Engineer: The target is an alpha/beta hydrolase from Alphaproteobacteria: MIDVKQQRSPLGVTLERVCWYQHLFQTERGRSCLENNRADLGRTLWREWSPDWEFDEAIFERTAAAFDNPDFVDVVISAYRFMHGNERGDPLLQSLEDRLAERPPITVPAITIDGTADPLKPGGTADHAALFAGPHEHWTLSVGHNVPQEAPGEFAKAALKVRSWQHGGKADDA
The starting minibinder is: GNGFVIVYQYLDPFSLPNDVYDKKERDPDELYLKFLNGFKKILEPSEENEDVKEYLEFLDEFIEFFKEEVRRRRR

Analyst: Every structure and change in binding here is a computational prediction, unconfirmed by measurement.

Engineer: Binder Glu54 rests against target Leu160. Is glutamate 54 to phenylalanine favourable or unfavourable for binding?

Analyst: Neither; it is predicted to be neutral, so the starting sequence remains the working design. The ring meets the same leucine, while binder Tyr55 loses it, so one hydrophobic contact may simply replace another.

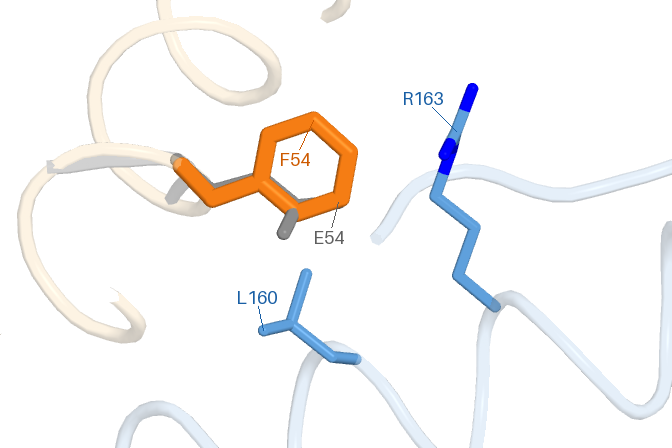
Glutamate 54 to phenylalanine, with the old side chain gray, the new one orange, and target Leu160 and Arg163 blue. In every panel, a dashed line is a polar contact in that particular model; a bond that most other predictions lack is treated as absent in the text.

Engineer: Binder Phe58 lies against target Arg163. Is phenylalanine 58 to leucine a gain-of-affinity mutation?

Analyst: No, predicted affinity is about the same. Leucine still reaches that arginine, which suggests the contact needs no aromatic ring.

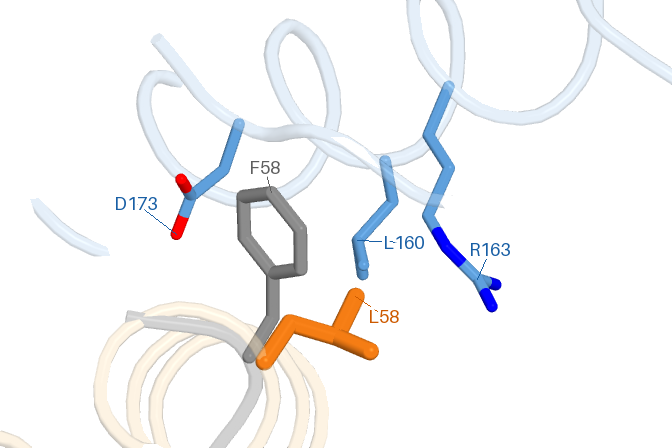
Phenylalanine 58 to leucine, beside target Leu160, Arg163 and Asp173.

Engineer: In the binder's long loop, Pro17 touches target Thr63. Is proline 17 to alanine likely to hurt the interaction?

Analyst: No, the modelled interaction holds steady. Alanine only grazes target Arg62, Thr63 and Ala66, so proline's contact and rigidity seem dispensable.

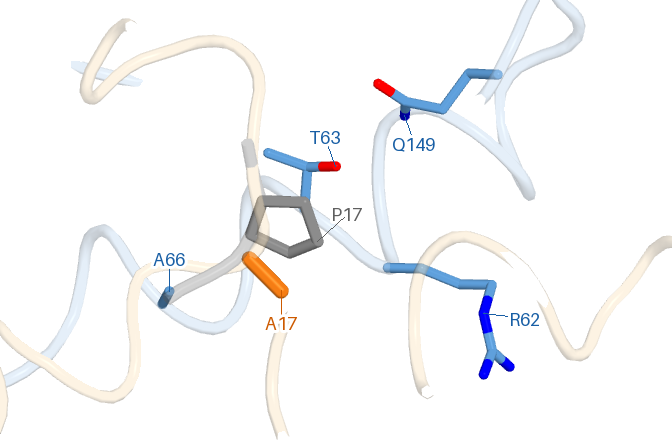
Proline 17 to alanine, near target Arg62, Thr63 and Ala66.

Engineer: On the binder's strand, Val5 contacts target Val162. Does the valine 5 to threonine variant lose or gain affinity?

Analyst: Neither is predicted. Threonine, similar in shape but more polar, finds no lasting partner, so the valine's contact probably contributes little.

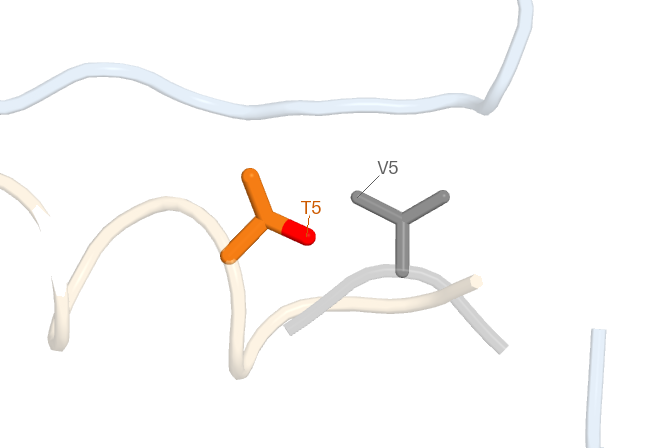
Valine 5 to threonine, with the old binder laid onto the new pose.

Engineer: Binder Pro13 sits against target Val76 and Tyr80. Is proline 13 to valine favourable or unfavourable?

Analyst: It looks neutral in the prediction. Valine keeps both partners, plausibly because it is also compact and nonpolar.

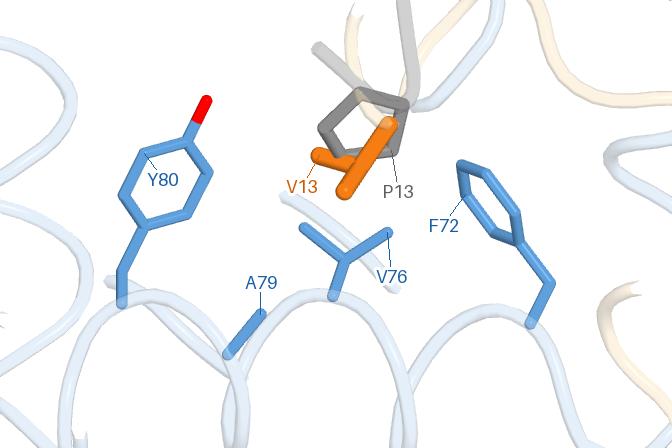
Proline 13 to valine, with target Phe72, Val76, Ala79 and Tyr80.

Engineer: Back at binder Pro17, next to target Thr63, does proline 17 to histidine raise affinity?

Analyst: No, computed affinity hardly moves. Histidine contacts target Arg62 and Thr63 and hydrogen-bonds to the arginine's backbone. With alanine also neutral, this position appears permissive.

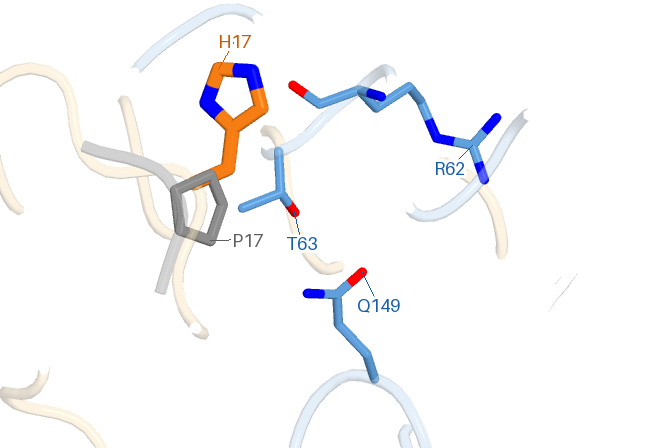
Proline 17 to histidine, beside target Arg62, Thr63 and Gln149.

Engineer: Leu43, in the binder's first helix, meets target Phe155. Would leucine 43 to tryptophan hurt the interaction?

Analyst: Yes, it is predicted to hurt badly. Tryptophan reaches target Pro148 and Pro152 as well as Phe155, but binder Phe39 loses its contact with Pro148. The bulky ring may disturb how the helix fits this hydrophobic patch.

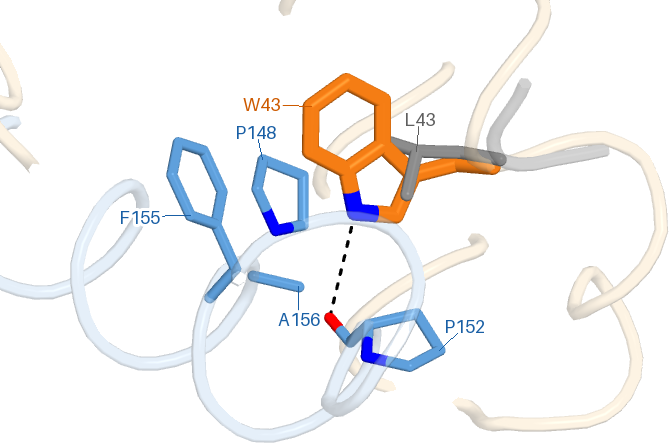
Leucine 43 to tryptophan, among target Pro148, Pro152, Phe155 and Ala156.

Engineer: Binder Leu16 only brushes target Thr63. Does leucine 16 to lysine lose or gain affinity relative to the working design?

Analyst: Neither gain nor loss is expected. Lysine is just as loosely engaged with that threonine, probably too peripheral for its charge to matter.

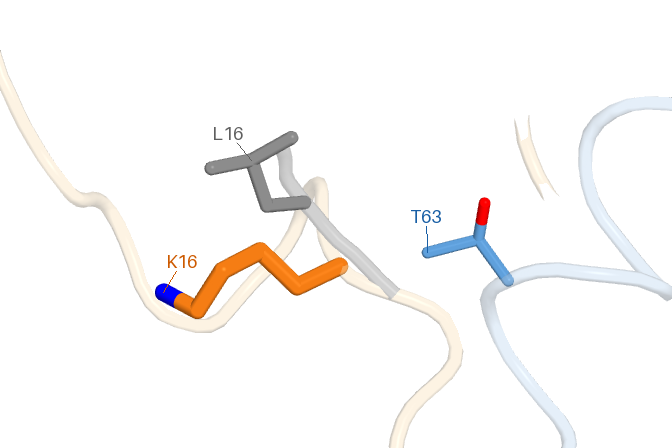
Leucine 16 to lysine, near target Thr63.

Engineer: Binder Tyr21 contacts target Ala66, Asn69, Phe72 and Val75, with a backbone hydrogen bond to Asn69. Is tyrosine 21 to proline favourable or unfavourable?

Analyst: Neither, according to the prediction, although proline gives up that packing and merely skims target Asp71 and Val75. New contacts along the binder's strand might compensate, but there is no clear explanation.

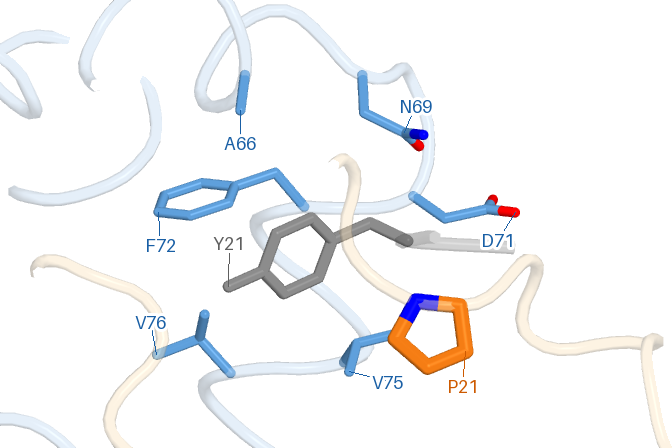
Tyrosine 21 to proline, with target Ala66, Asn69, Asp71, Phe72 and Val75.

Engineer: Binder Gln9 touches target Val147. Does glutamine 9 to arginine improve affinity?

Analyst: No, modelled affinity is essentially unchanged. Arginine lies against target Lys121, where repulsion between positive charges may cancel any benefit from packing.

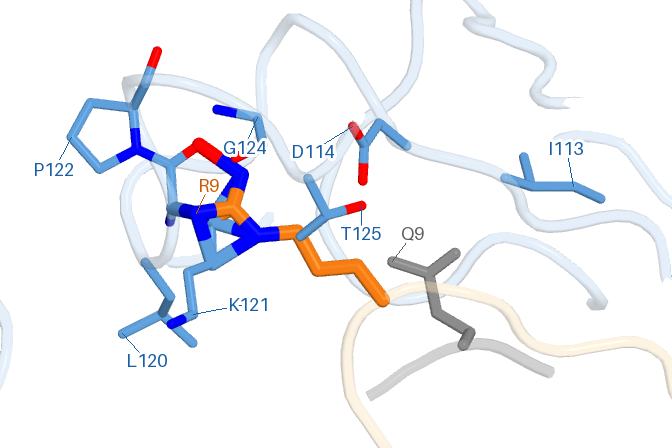
Glutamine 9 to arginine, near target Asp114, Leu120 and Lys121.

Engineer: Binder Asn18 makes glancing contact with target Ala66. Is asparagine 18 to glutamate likely to do harm?

Analyst: No, binding is expected to stay about the same. The longer side chain settles against that alanine but gains no partner for its charge, which may be why it adds little.

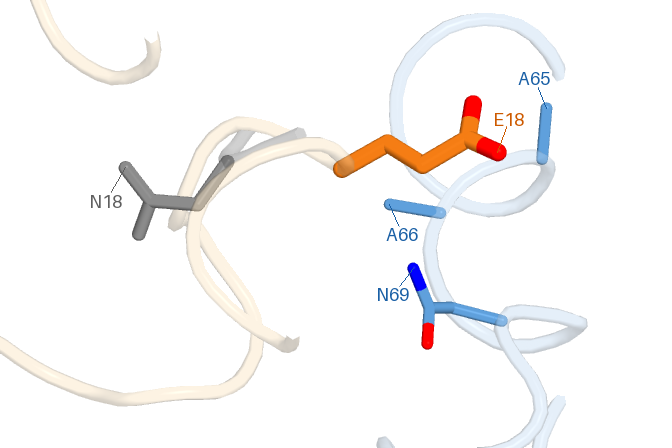
Asparagine 18 to glutamate, beside target Ala65, Ala66 and Asn69.

Engineer: Returning to binder Phe58, against target Arg163, does phenylalanine 58 to aspartate lose or gain affinity?

Analyst: The prediction shows neither. Aspartate keeps the contact and forms a salt bridge with the arginine. Aromatic, aliphatic and acidic residues all fare alike, perhaps because arginine offers both a hydrocarbon stem and a charged tip.

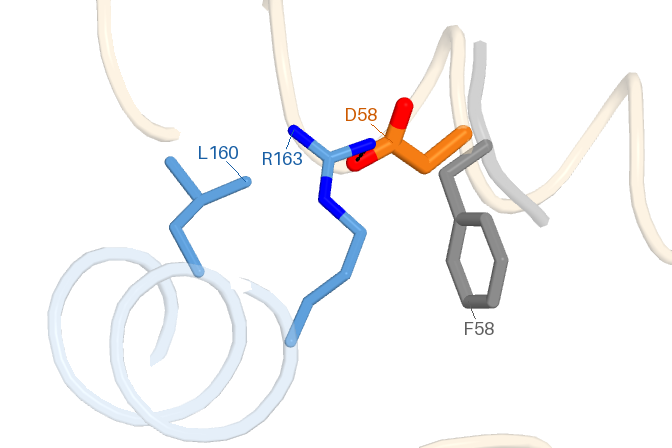
Phenylalanine 58 to aspartate, with target Leu160 and Arg163.

Engineer: Asp51, in the binder's second helix, contacts target Lys157. Is aspartate 51 to tyrosine favourable or unfavourable?

Analyst: Unfavourable for predicted binding. Tyrosine spreads across target Ala156, Lys157 and Leu160, but removes a negative charge beside the lysine. That attraction may be worth more than the added surface, although no salt bridge is modelled there and contacts also shift elsewhere.

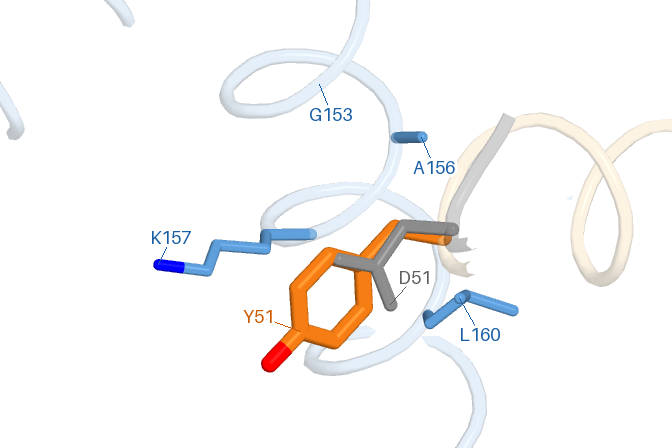
Aspartate 51 to tyrosine, near target Gly153, Ala156, Lys157 and Leu160.

Engineer: Binder Tyr8 leans on target Met1 and Ile2. Is tyrosine 8 to phenylalanine a gain-of-affinity mutation?

Analyst: Yes, predicted affinity improves. The ring now lies against target Thr112, and binder Leu43 picks up target Pro148. Without a hydroxyl that needs water or a hydrogen-bond partner, the ring may settle more easily against the target's strand. This variant becomes the working design, carrying none of the earlier mutations.

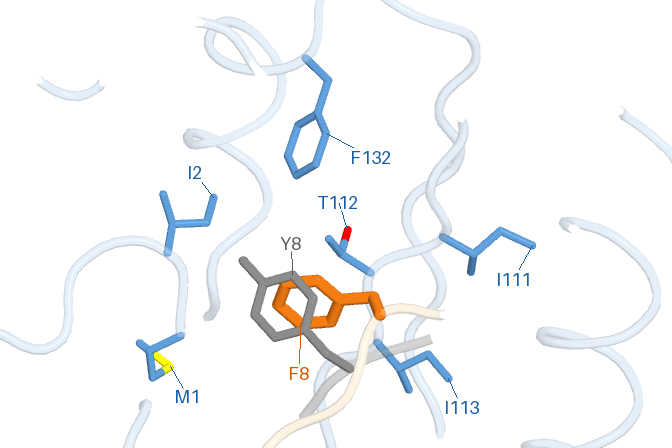
Tyrosine 8 to phenylalanine, with target Met1, Ile2, Thr112 and Phe132.

Engineer: In that design, binder Tyr55 covers target Phe155, Ala156, Ala159 and Leu160. Would tyrosine 55 to proline hurt the interaction?

Analyst: Yes, the predicted loss is large. Proline retains only target Ala156 and Leu160. It also lacks the backbone amide hydrogen that a helix relies on, so it probably distorts the binder's second helix as well as shrinking the contact.

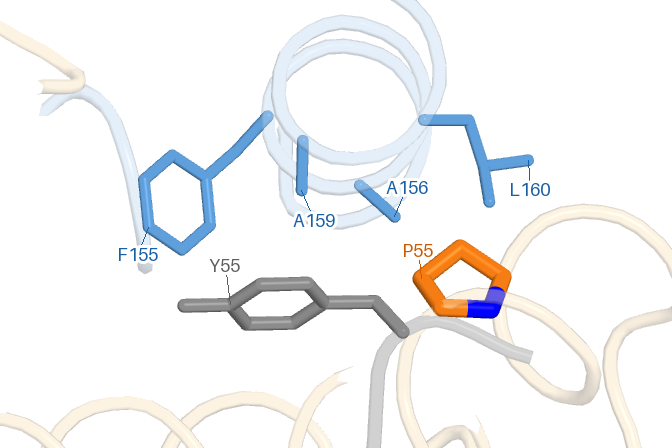
Tyrosine 55 to proline, facing target Phe155, Ala156, Ala159 and Leu160.

Engineer: Binder Asn2 has no consistent partner on the target. Does asparagine 2 to proline lose or gain affinity?

Analyst: It gains predicted affinity, and the mutation joins Phe8 in the working design. Proline only brushes target Gln166, so contacts do not explain the gain. It might stiffen the binder's tail ahead of the strand.

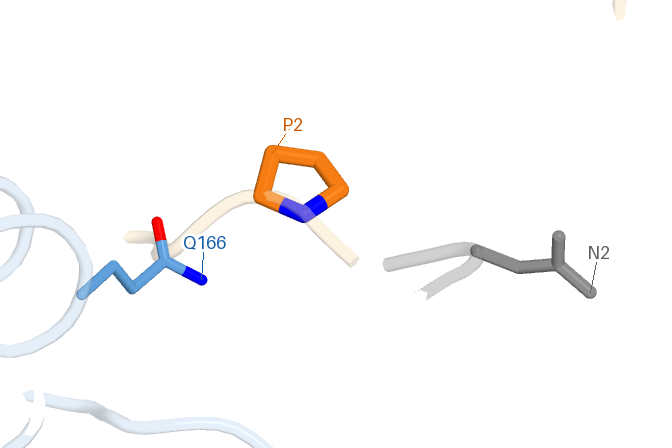
Asparagine 2 to proline near target Gln166, with the old binder laid onto the new pose.

Engineer: Binder Asp12 sits against target Trp49 and His145. Is aspartate 12 to glutamate favourable or unfavourable?

Analyst: Neither; it is computed to be neutral, so aspartate stays. Glutamate keeps those contacts and hydrogen-bonds to target Tyr80 and His145. The cost of ordering a longer side chain and shedding water may offset those bonds.

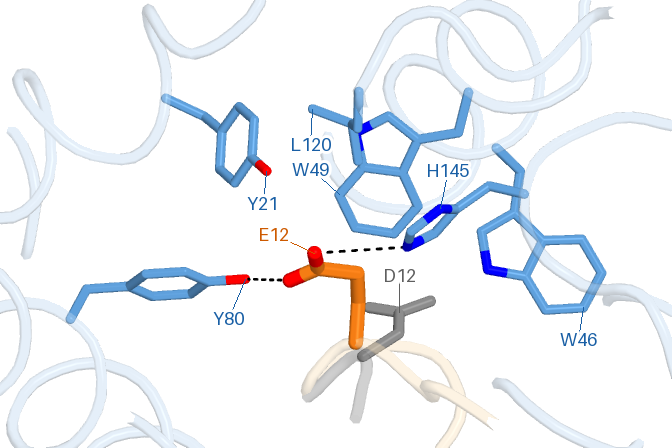
Aspartate 12 to glutamate, among target Trp46, Trp49, Tyr80 and His145.

Engineer: Binder Ser46 touches target Pro152. Does serine 46 to tyrosine increase affinity?

Analyst: No, predicted affinity stays level, and serine remains. Tyrosine keeps that contact and adds packing and a hydrogen bond with target Gln149, a bond that may only replace one with water.

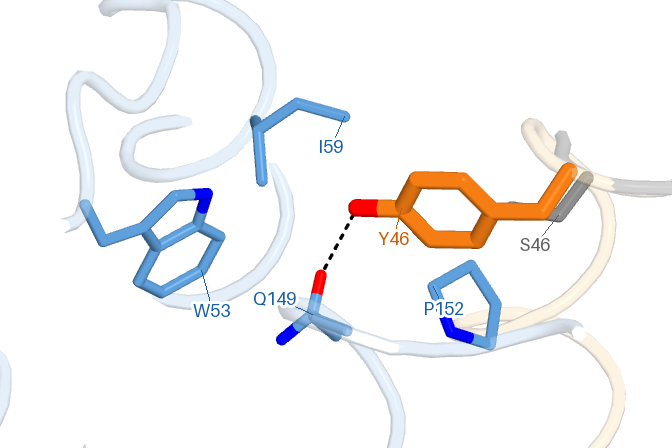
Serine 46 to tyrosine, beside target Trp53, Ile59, Gln149 and Pro152.

Engineer: Which design is best overall?

Analyst: The one combining tyrosine 8 to phenylalanine with asparagine 2 to proline. It is predicted to bind far better than the start, with a confidently modelled interface: GPGFVIVFQYLDPFSLPNDVYDKKERDPDELYLKFLNGFKKILEPSEENEDVKEYLEFLDEFIEFFKEEVRRRRR

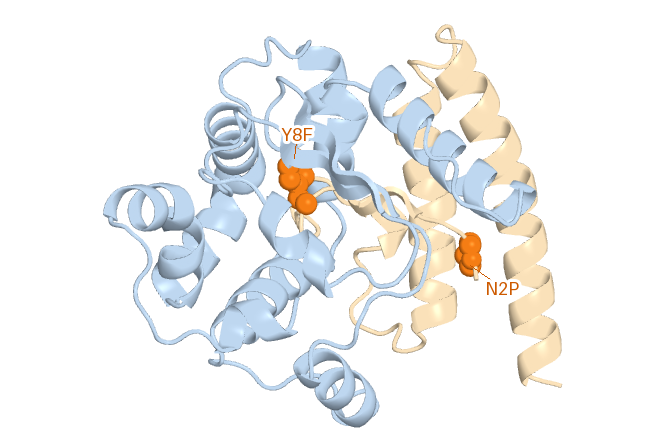
The final complex, with the target pale blue, the binder pale orange, and binder Pro2 and Phe8 as orange spheres.

Engineer: What does this target want from a binder?

Analyst: The predictions favour well-fitted hydrophobic side chains on the target's surface from Pro148 to Leu160. Binder Phe39, Leu43, Val52 and Tyr55 cover it, with leucine preferred to tryptophan at 43 and tyrosine to proline at 55. Beside target Lys157, a small acidic residue at binder position 51 does better than tyrosine.

In the binder's loop, Phe14 nestles among target Phe25, Leu34, Leu45, Trp49, Phe67 and Phe72, while binder Lys23 and Arg26 form salt bridges with target Asp74 and Asp90. That suggests an aromatic anchor and positive charges, though no variant tests them. Near the binder's strand, the predictions favour phenylalanine at 8 and proline at 2, whereas positions 17 and 58 accept varied chemistry.

They argue against great bulk at binder position 43, proline at helical position 55, and choosing mutations for added contacts alone, since extra hydrogen bonds, a salt bridge or a larger ring often bring no predicted gain here.